Substitutions in a minibinder against an HTH arsR-type domain-containing protein

Target, an HTH arsR-type domain-containing protein: MSETEEDPADALFHALSDRTRRDIMRRVLAGEHSVSALAAKYDMSLAAVQKHVAVLQKSGLLVKRRSGREQLATGDVDAVRAVSSMLTELEQLWRGRIARIDELIAT

Starting minibinder: SMREKLAGMSLEDLVRVKSILYLLEAGAKGLPPDVDPEEELFYQSVLEAIENGEVEDEEDLREVMRRSRRRARRAARQ

Predicted structure:
């Protein structure tokens, strides 16, 4: 059966593989920003920043809302926490039910 | 589901994504104020090593994590 549905894990990994997108996430998790204000922070066109924002939105890590003529971006803190929690659980399943990644290397 | 897809990731990819998300959480507004400085330093060091190409296999990853833990513990004592 086809796996042609966009793999959520691949979308997440792709979204976070780019340094600019990680910096955008840092900013929007610290507060709400207009997309135009974000574009002013980077040496690239508004269209290029809009593409980065779209990738982050598709991954579920960023939410946009319209406010008048502006698009406002906010990092989805609950989405970040949910994925982080799932990764912690998977870490334990991989390393045995008691161990965390950092405990495995504590020696 | 997301959980199922994450479970299919390699250990390196899991650690990379967890490191990125941990660091993003540390800077996010409205999260609990008790971010552990040792953990923040640990994940920062691990992520840098992975992105600098220091990890080719699982043994490399274990060595990087062990080294990063020692470094983070030393720095957190200050």
């Amino acid at each position: 059966m086809s796996e042609t549905e966009e793999d959520p894990a691949d979308a997440l990994f792709h979204a976070l593989s780019d340094r600019t997108r990680r910096d955008i996430m840092r900013r929007v998790l610290a507060g709400e920003h207009s997309v135009s204000a974000l574009a002013a922070k980077y040496d690239m066109s508004l269209a290029a920043v809009q593409k980065h924002v779209a990738v982050l939105q598709k991954s579920g890590l960023l939410v946009k809302r319209r406010s008048g003529r502006e698009q406002l971006a906010t990092g989805d803190v609950d989405a970040v926490r949910a994925v982080s929690s799932m990764l912690t659980e998977l870490e334990q399943l991989w390393r045995g039910r008691i161990a965390r990644i950092d405990e495995l290397i504590a020696t | 589901s997301m959980r199922e897809k994450l479970a299919g990731m390699s250990l390196e990819d899991l650690v990379r994504v967890k490191s990125i998300l941990y660091l993003l959480e540390a800077g996010a507004k409205g999260l609990p104020p008790d971010v552990d400085p040792e953990e923040e330093l640990f994940y920062q060091s691990v992520l840098e090593a992975i992105e600098n190409g220091e990890v080719e296999d699982e043994e490399d990853l274990r060595e990087v994590m062990r080294r990063s833990r020692r470094r983070a513990r030393r720095a957190a004592r200050q």

All structures and binding effects described here were predicted by computation, not measured.

Round 1 made L24I in the binder's second helix, where leucine lay against target Met25, Arg26 and Leu29. The substitution was predicted to strengthen binding and gave a new baseline, the design to build on. Isoleucine kept target Met25 and Arg26 and traded Leu29 for Arg22. Its branched shape may have fitted better beside the arginines' nonpolar stems, although contacts also shifted elsewhere.

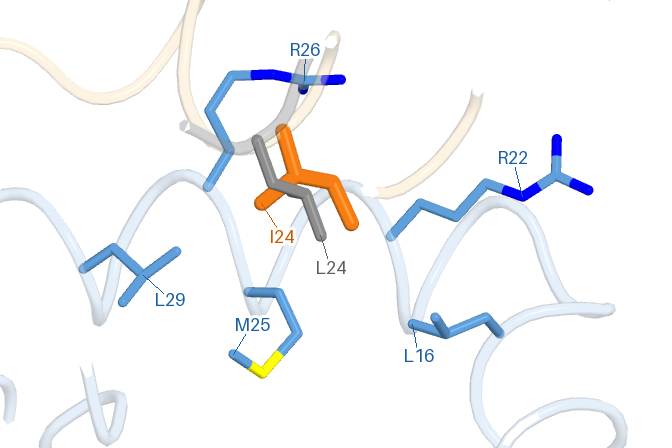
L24I near target Arg22, Met25, Arg26 and Leu29, with the old side chain gray, the new one orange and target residues blue. Here and below, any dashes link polar atoms that lie close in one sampled model; the text counts only contacts that most of the models share.

Round 2 tried E51P in the third helix, where glutamate formed salt bridges with target Arg19 and Arg22. This was computed to be highly unfavorable, and Glu51 stayed. The binder could no longer be placed reliably. Lost charge pairing and proline's tendency to break helices were both plausible causes.

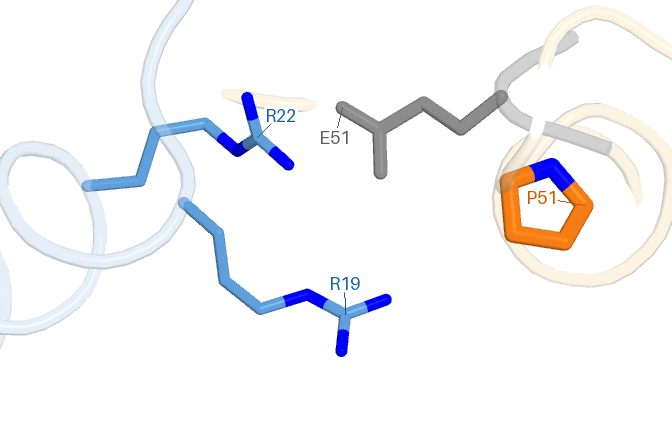
E51P with target Arg19 and Arg22.

Round 3 combined K5S and L14I. Binder Lys5, in the first helix, had touched target Asp7 and Pro8, while Leu14, in the second, met target Leu90. The variant was expected to be a stronger binder and became the baseline. Serine hydrogen-bonded to target Asp7 and the Ala9 backbone, and isoleucine added target Leu87 and Glu91. Either closer fit could have been responsible.

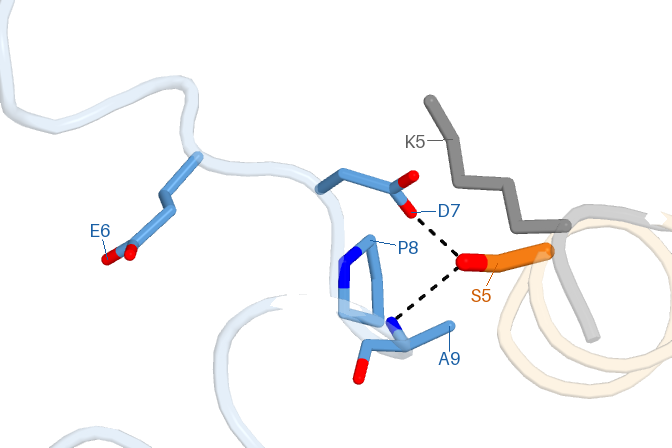
K5S beside target Asp7, Pro8 and Ala9.

Round 4 paired L6R with R16K. Binder Leu6 had nestled among target Ala9, Met86 and Leu87, and binder Arg16 leaned on target Phe13. The calculation disfavored the pair, which was dropped. The new arginine found no stable partner, and the lysine sat near the like-charged target Arg22. Lost hydrophobic packing, repulsion or both probably contributed.

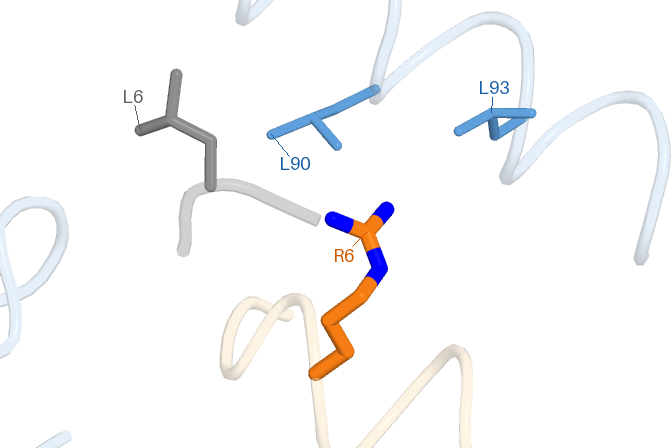
L6R near target Leu90 and Leu93, with the old binder overlaid on the new pose.

Round 5 made M2V and E51F, replacing a methionine against target Pro8 and Met86 and the glutamate bridging target Arg19 and Arg22. Binding was predicted to weaken greatly, so neither was kept. Valine retained methionine's partners, but phenylalanine only grazed target Arg22. Together with round 2, this pointed to the missing salt bridges.

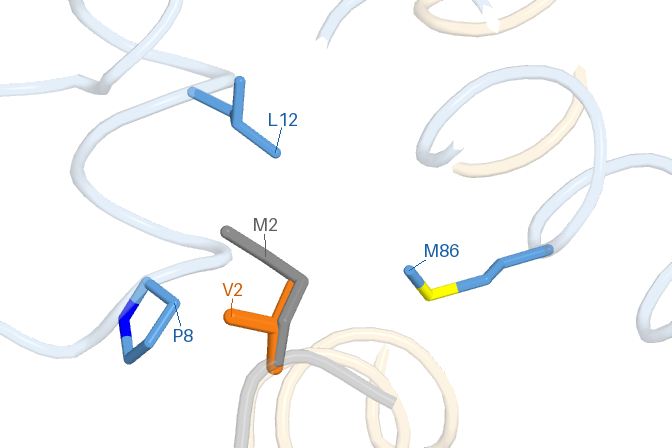
M2V with target Pro8, Leu12 and Met86.

Round 6 introduced L11I and P32E. Binder Leu11, in the second helix, had rested on target Trp94, while binder Pro32, in a loop, just brushed target Arg81. The calculation favored the pair, and both entered the baseline. Isoleucine stayed on target Trp94, which gained a hydrogen bond from binder Glu58 and packing from binder Arg62. The new glutamate had no lasting contact. Better seating of the fourth helix around the tryptophan was one possible explanation.

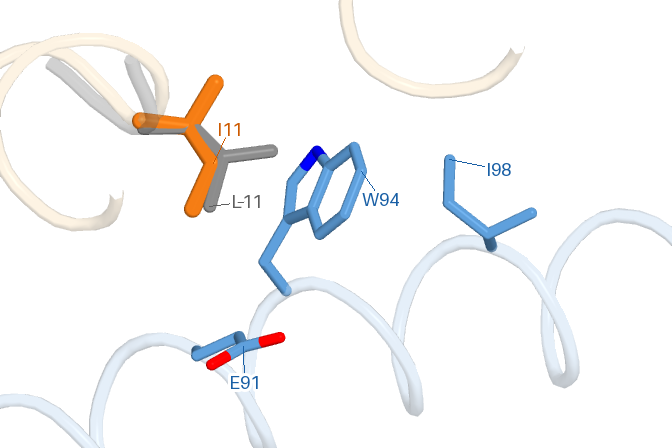
L11I beside target Glu91, Trp94 and Ile98.

Round 7 tested L6F and I24E. The leucine had contacted target Ala9, Met86 and Leu87, and the isoleucine target Arg22, Met25 and Arg26. These substitutions were expected to hurt and were discarded. Phenylalanine additionally reached target Leu12 and Val83, while glutamate hydrogen-bonded to the backbone of target Arg26 but left Met25. The ring may have crowded its site, or the charge may have replaced nonpolar packing poorly.

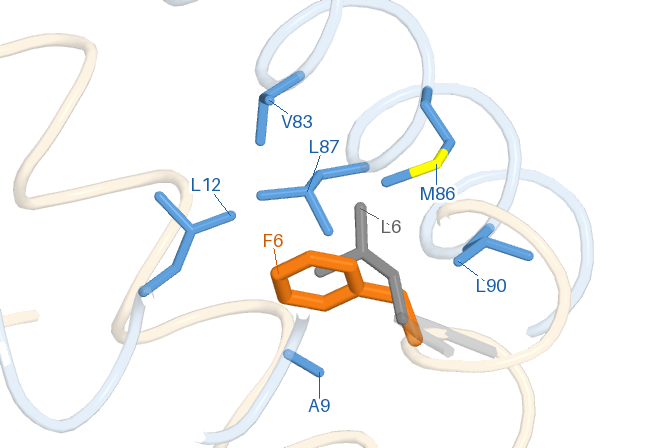
L6F among target Ala9, Leu12, Val83, Met86 and Leu87.

Round 8 put I11Y and L23Y into the second helix, where the isoleucine lay on target Trp94 and the leucine scarcely reached target Arg26. The result was expected to be a much weaker binder, and the baseline stood. Binder Tyr11 added target Ile98, and binder Tyr23 engaged target Arg22 and Arg26, but other contacts with target Phe13 and Leu90 disappeared. The bulkier rings may have pushed the helix out of position.

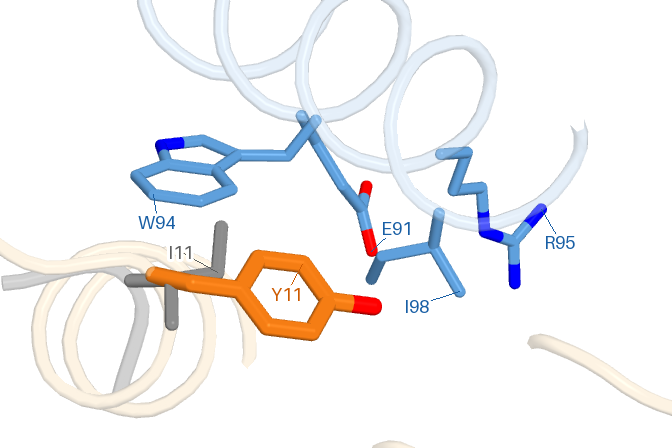
I11Y with target Glu91, Trp94, Arg95 and Ile98.

Round 9 made M9K at a loop methionine touching target Ala9. Predicted binding was essentially unchanged, so methionine remained. Lysine formed salt bridges with target Asp7 and Asp10 and reached Phe13. These ion pairs may only have repaid the cost of shedding water and of contacts lost elsewhere.

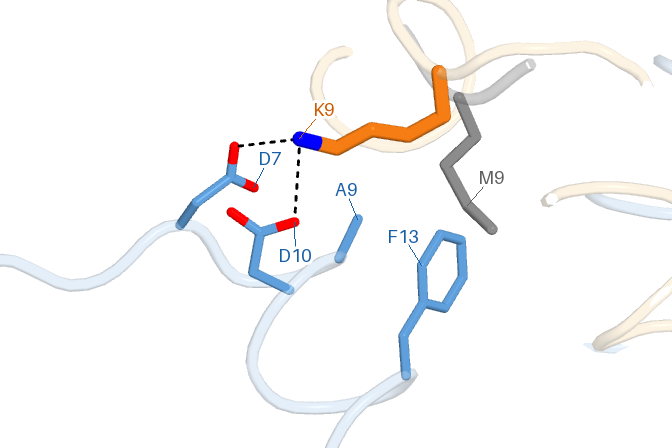
M9K near target Asp7, Ala9, Asp10 and Phe13.

Round 10 combined S5A and V17L. The serine had hydrogen-bonded to target Asp7 and Ala9, and the second-helix valine sat among target Leu12, Phe13 and Leu87. The pair was computed to be neutral and was not adopted. Alanine touched target Pro8 and Ala9 without hydrogen bonds, and leucine met target Leu16 and Leu87. Unless the effects cancelled, serine's hydrogen bonds appeared dispensable.

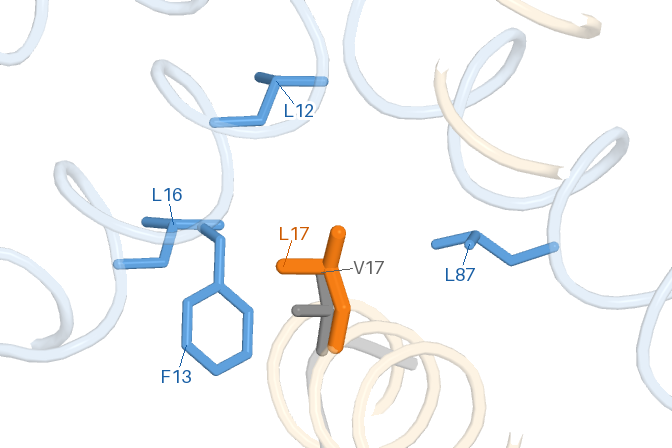
V17L among target Leu12, Phe13, Leu16 and Leu87.

Round 11 tried M65W in the fourth helix, where methionine contacted target Trp94. It was expected neither to help nor to hurt, and was left out. The new tryptophan spread across target Glu91, Trp94, Arg95 and Ile98, but losses at target Arg26, Arg81 and Leu90 may have offset the wider coverage.

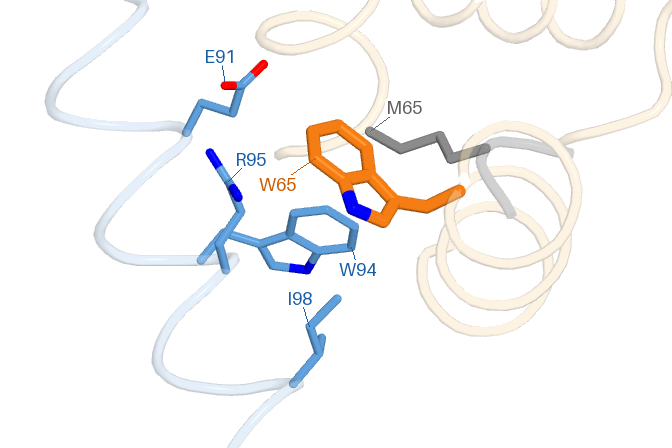
M65W with target Glu91, Trp94, Arg95 and Ile98.

Round 12 made D13F and E25Q in the second helix. The aspartate had lain against target Phe13, and the glutamate formed a salt bridge with target Arg81. The calculation showed no clear preference, leaving the baseline in place. Phenylalanine added target Ala9, while glutamine touched target Val80 and hydrogen-bonded to Ser84. Binder Glu32 took over the bridge to target Arg81, perhaps compensating.

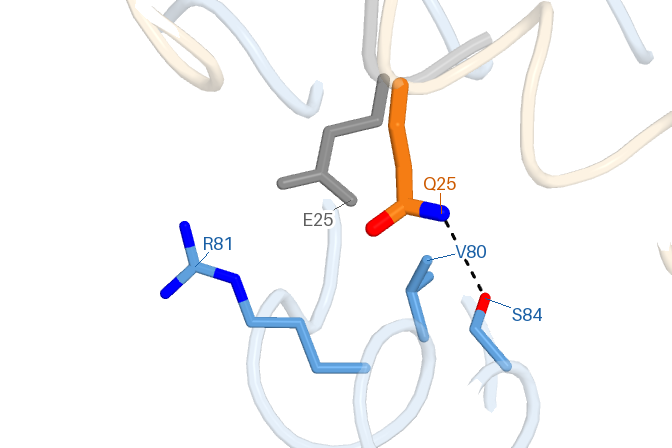
E25Q beside target Val80, Arg81 and Ser84.

Round 13 restored two starting residues through S5K and I11L, replacing the serine bonded to target Asp7 and Ala9 and the isoleucine on target Trp94. This was computed to be unfavorable and was not retained. Lysine touched only target Pro8, and leucine still met target Trp94. Since alanine had seemed tolerable at binder position 5, lysine's size or charge, or leucine's shape, was a likelier cause than the lost hydrogen bonds alone.

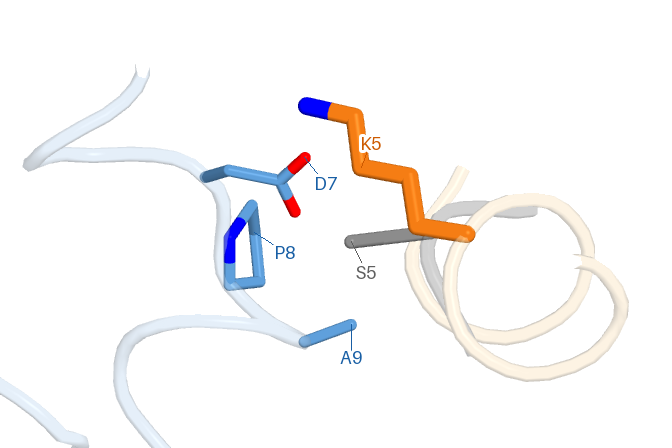
S5K with target Asp7, Pro8 and Ala9.

Round 14 tested R16Y, where arginine rested on target Phe13. Binding was predicted to stay about level, and arginine was kept. Tyrosine preserved that contact and hydrogen-bonded to target Arg22. The contacts did not explain why this brought no gain.

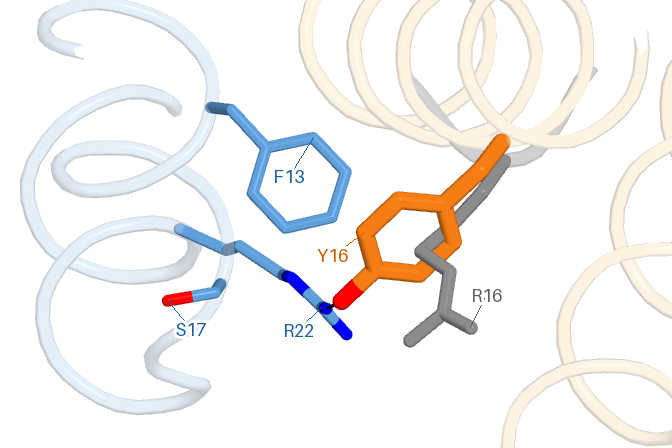
R16Y near target Phe13, Ser17 and Arg22.

Round 15 paired I11L with G27E. The isoleucine had contacted target Trp94, and the glycine, ending the second helix, skimmed target Arg26. The pair was predicted to weaken binding and was set aside. Glutamate gained a salt bridge to target Arg26. Leucine stayed on target Trp94, but that ring lost its hydrogen bond to binder Glu58. Rounds 6, 13 and 15 together suggested a preference for isoleucine at binder position 11, though none isolated it.

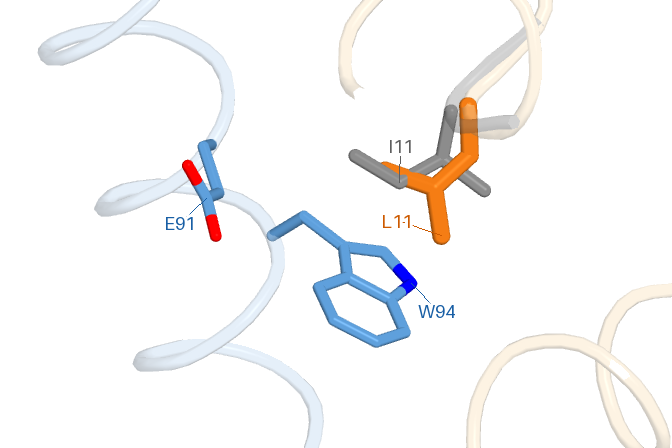
I11L beside target Glu91 and Trp94.

Round 16 made A76V in the fourth helix, where alanine had no persistent target contact. The computed effect was negligible, and alanine stayed. Valine likewise found no partner, presumably because the position lay outside the interface.

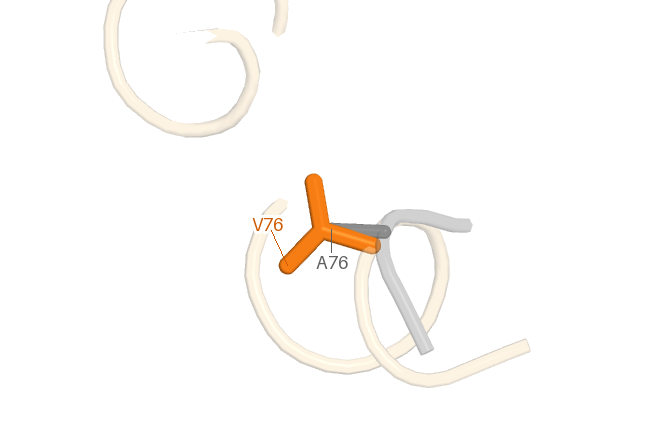
A76V, with no target residue close enough to draw.

The best design was the baseline from round 6, carrying K5S, L11I, L14I, L24I and P32E. It had a confidently modelled interface and was expected to be a far stronger binder than the start.

Final sequence: SMRESLAGMSIEDIVRVKSILYLIEAGAKGLEPDVDPEEELFYQSVLEAIENGEVEDEEDLREVMRRSRRRARRAARQ

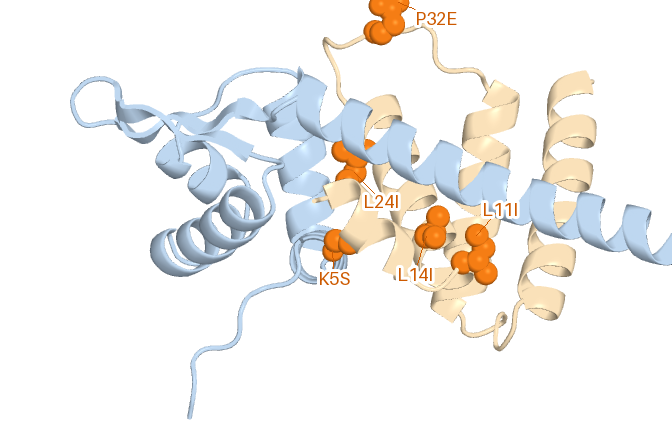
The final complex, with the target pale blue, the binder pale orange and side chains that differ from the start as orange spheres.

Overall, the predictions favored a binder with medium-sized aliphatic side chains along its interface. Binder Leu6, Ile14, Val17, Ile20 and Leu21 covered the nonpolar surface around target Phe13, Leu16, Met86 and Leu87. Isoleucine was preferred to leucine at binder position 24, and possibly at 11 and 14, where the evidence came from paired substitutions. Binder Ile11 and the fourth helix surrounded target Trp94. At the edges, the calculations favored a small residue at binder position 5 and a glutamate at 51, facing target Arg19 and Arg22.

The predictions argued most strongly against replacing binder Glu51 or placing tyrosines together at 11 and 23. Variants with a charge at binder position 6 or 24, or lysine at 16, were also disfavored, though each carried a second substitution. Extra salt bridges and broader aromatic contacts did not by themselves improve predicted binding.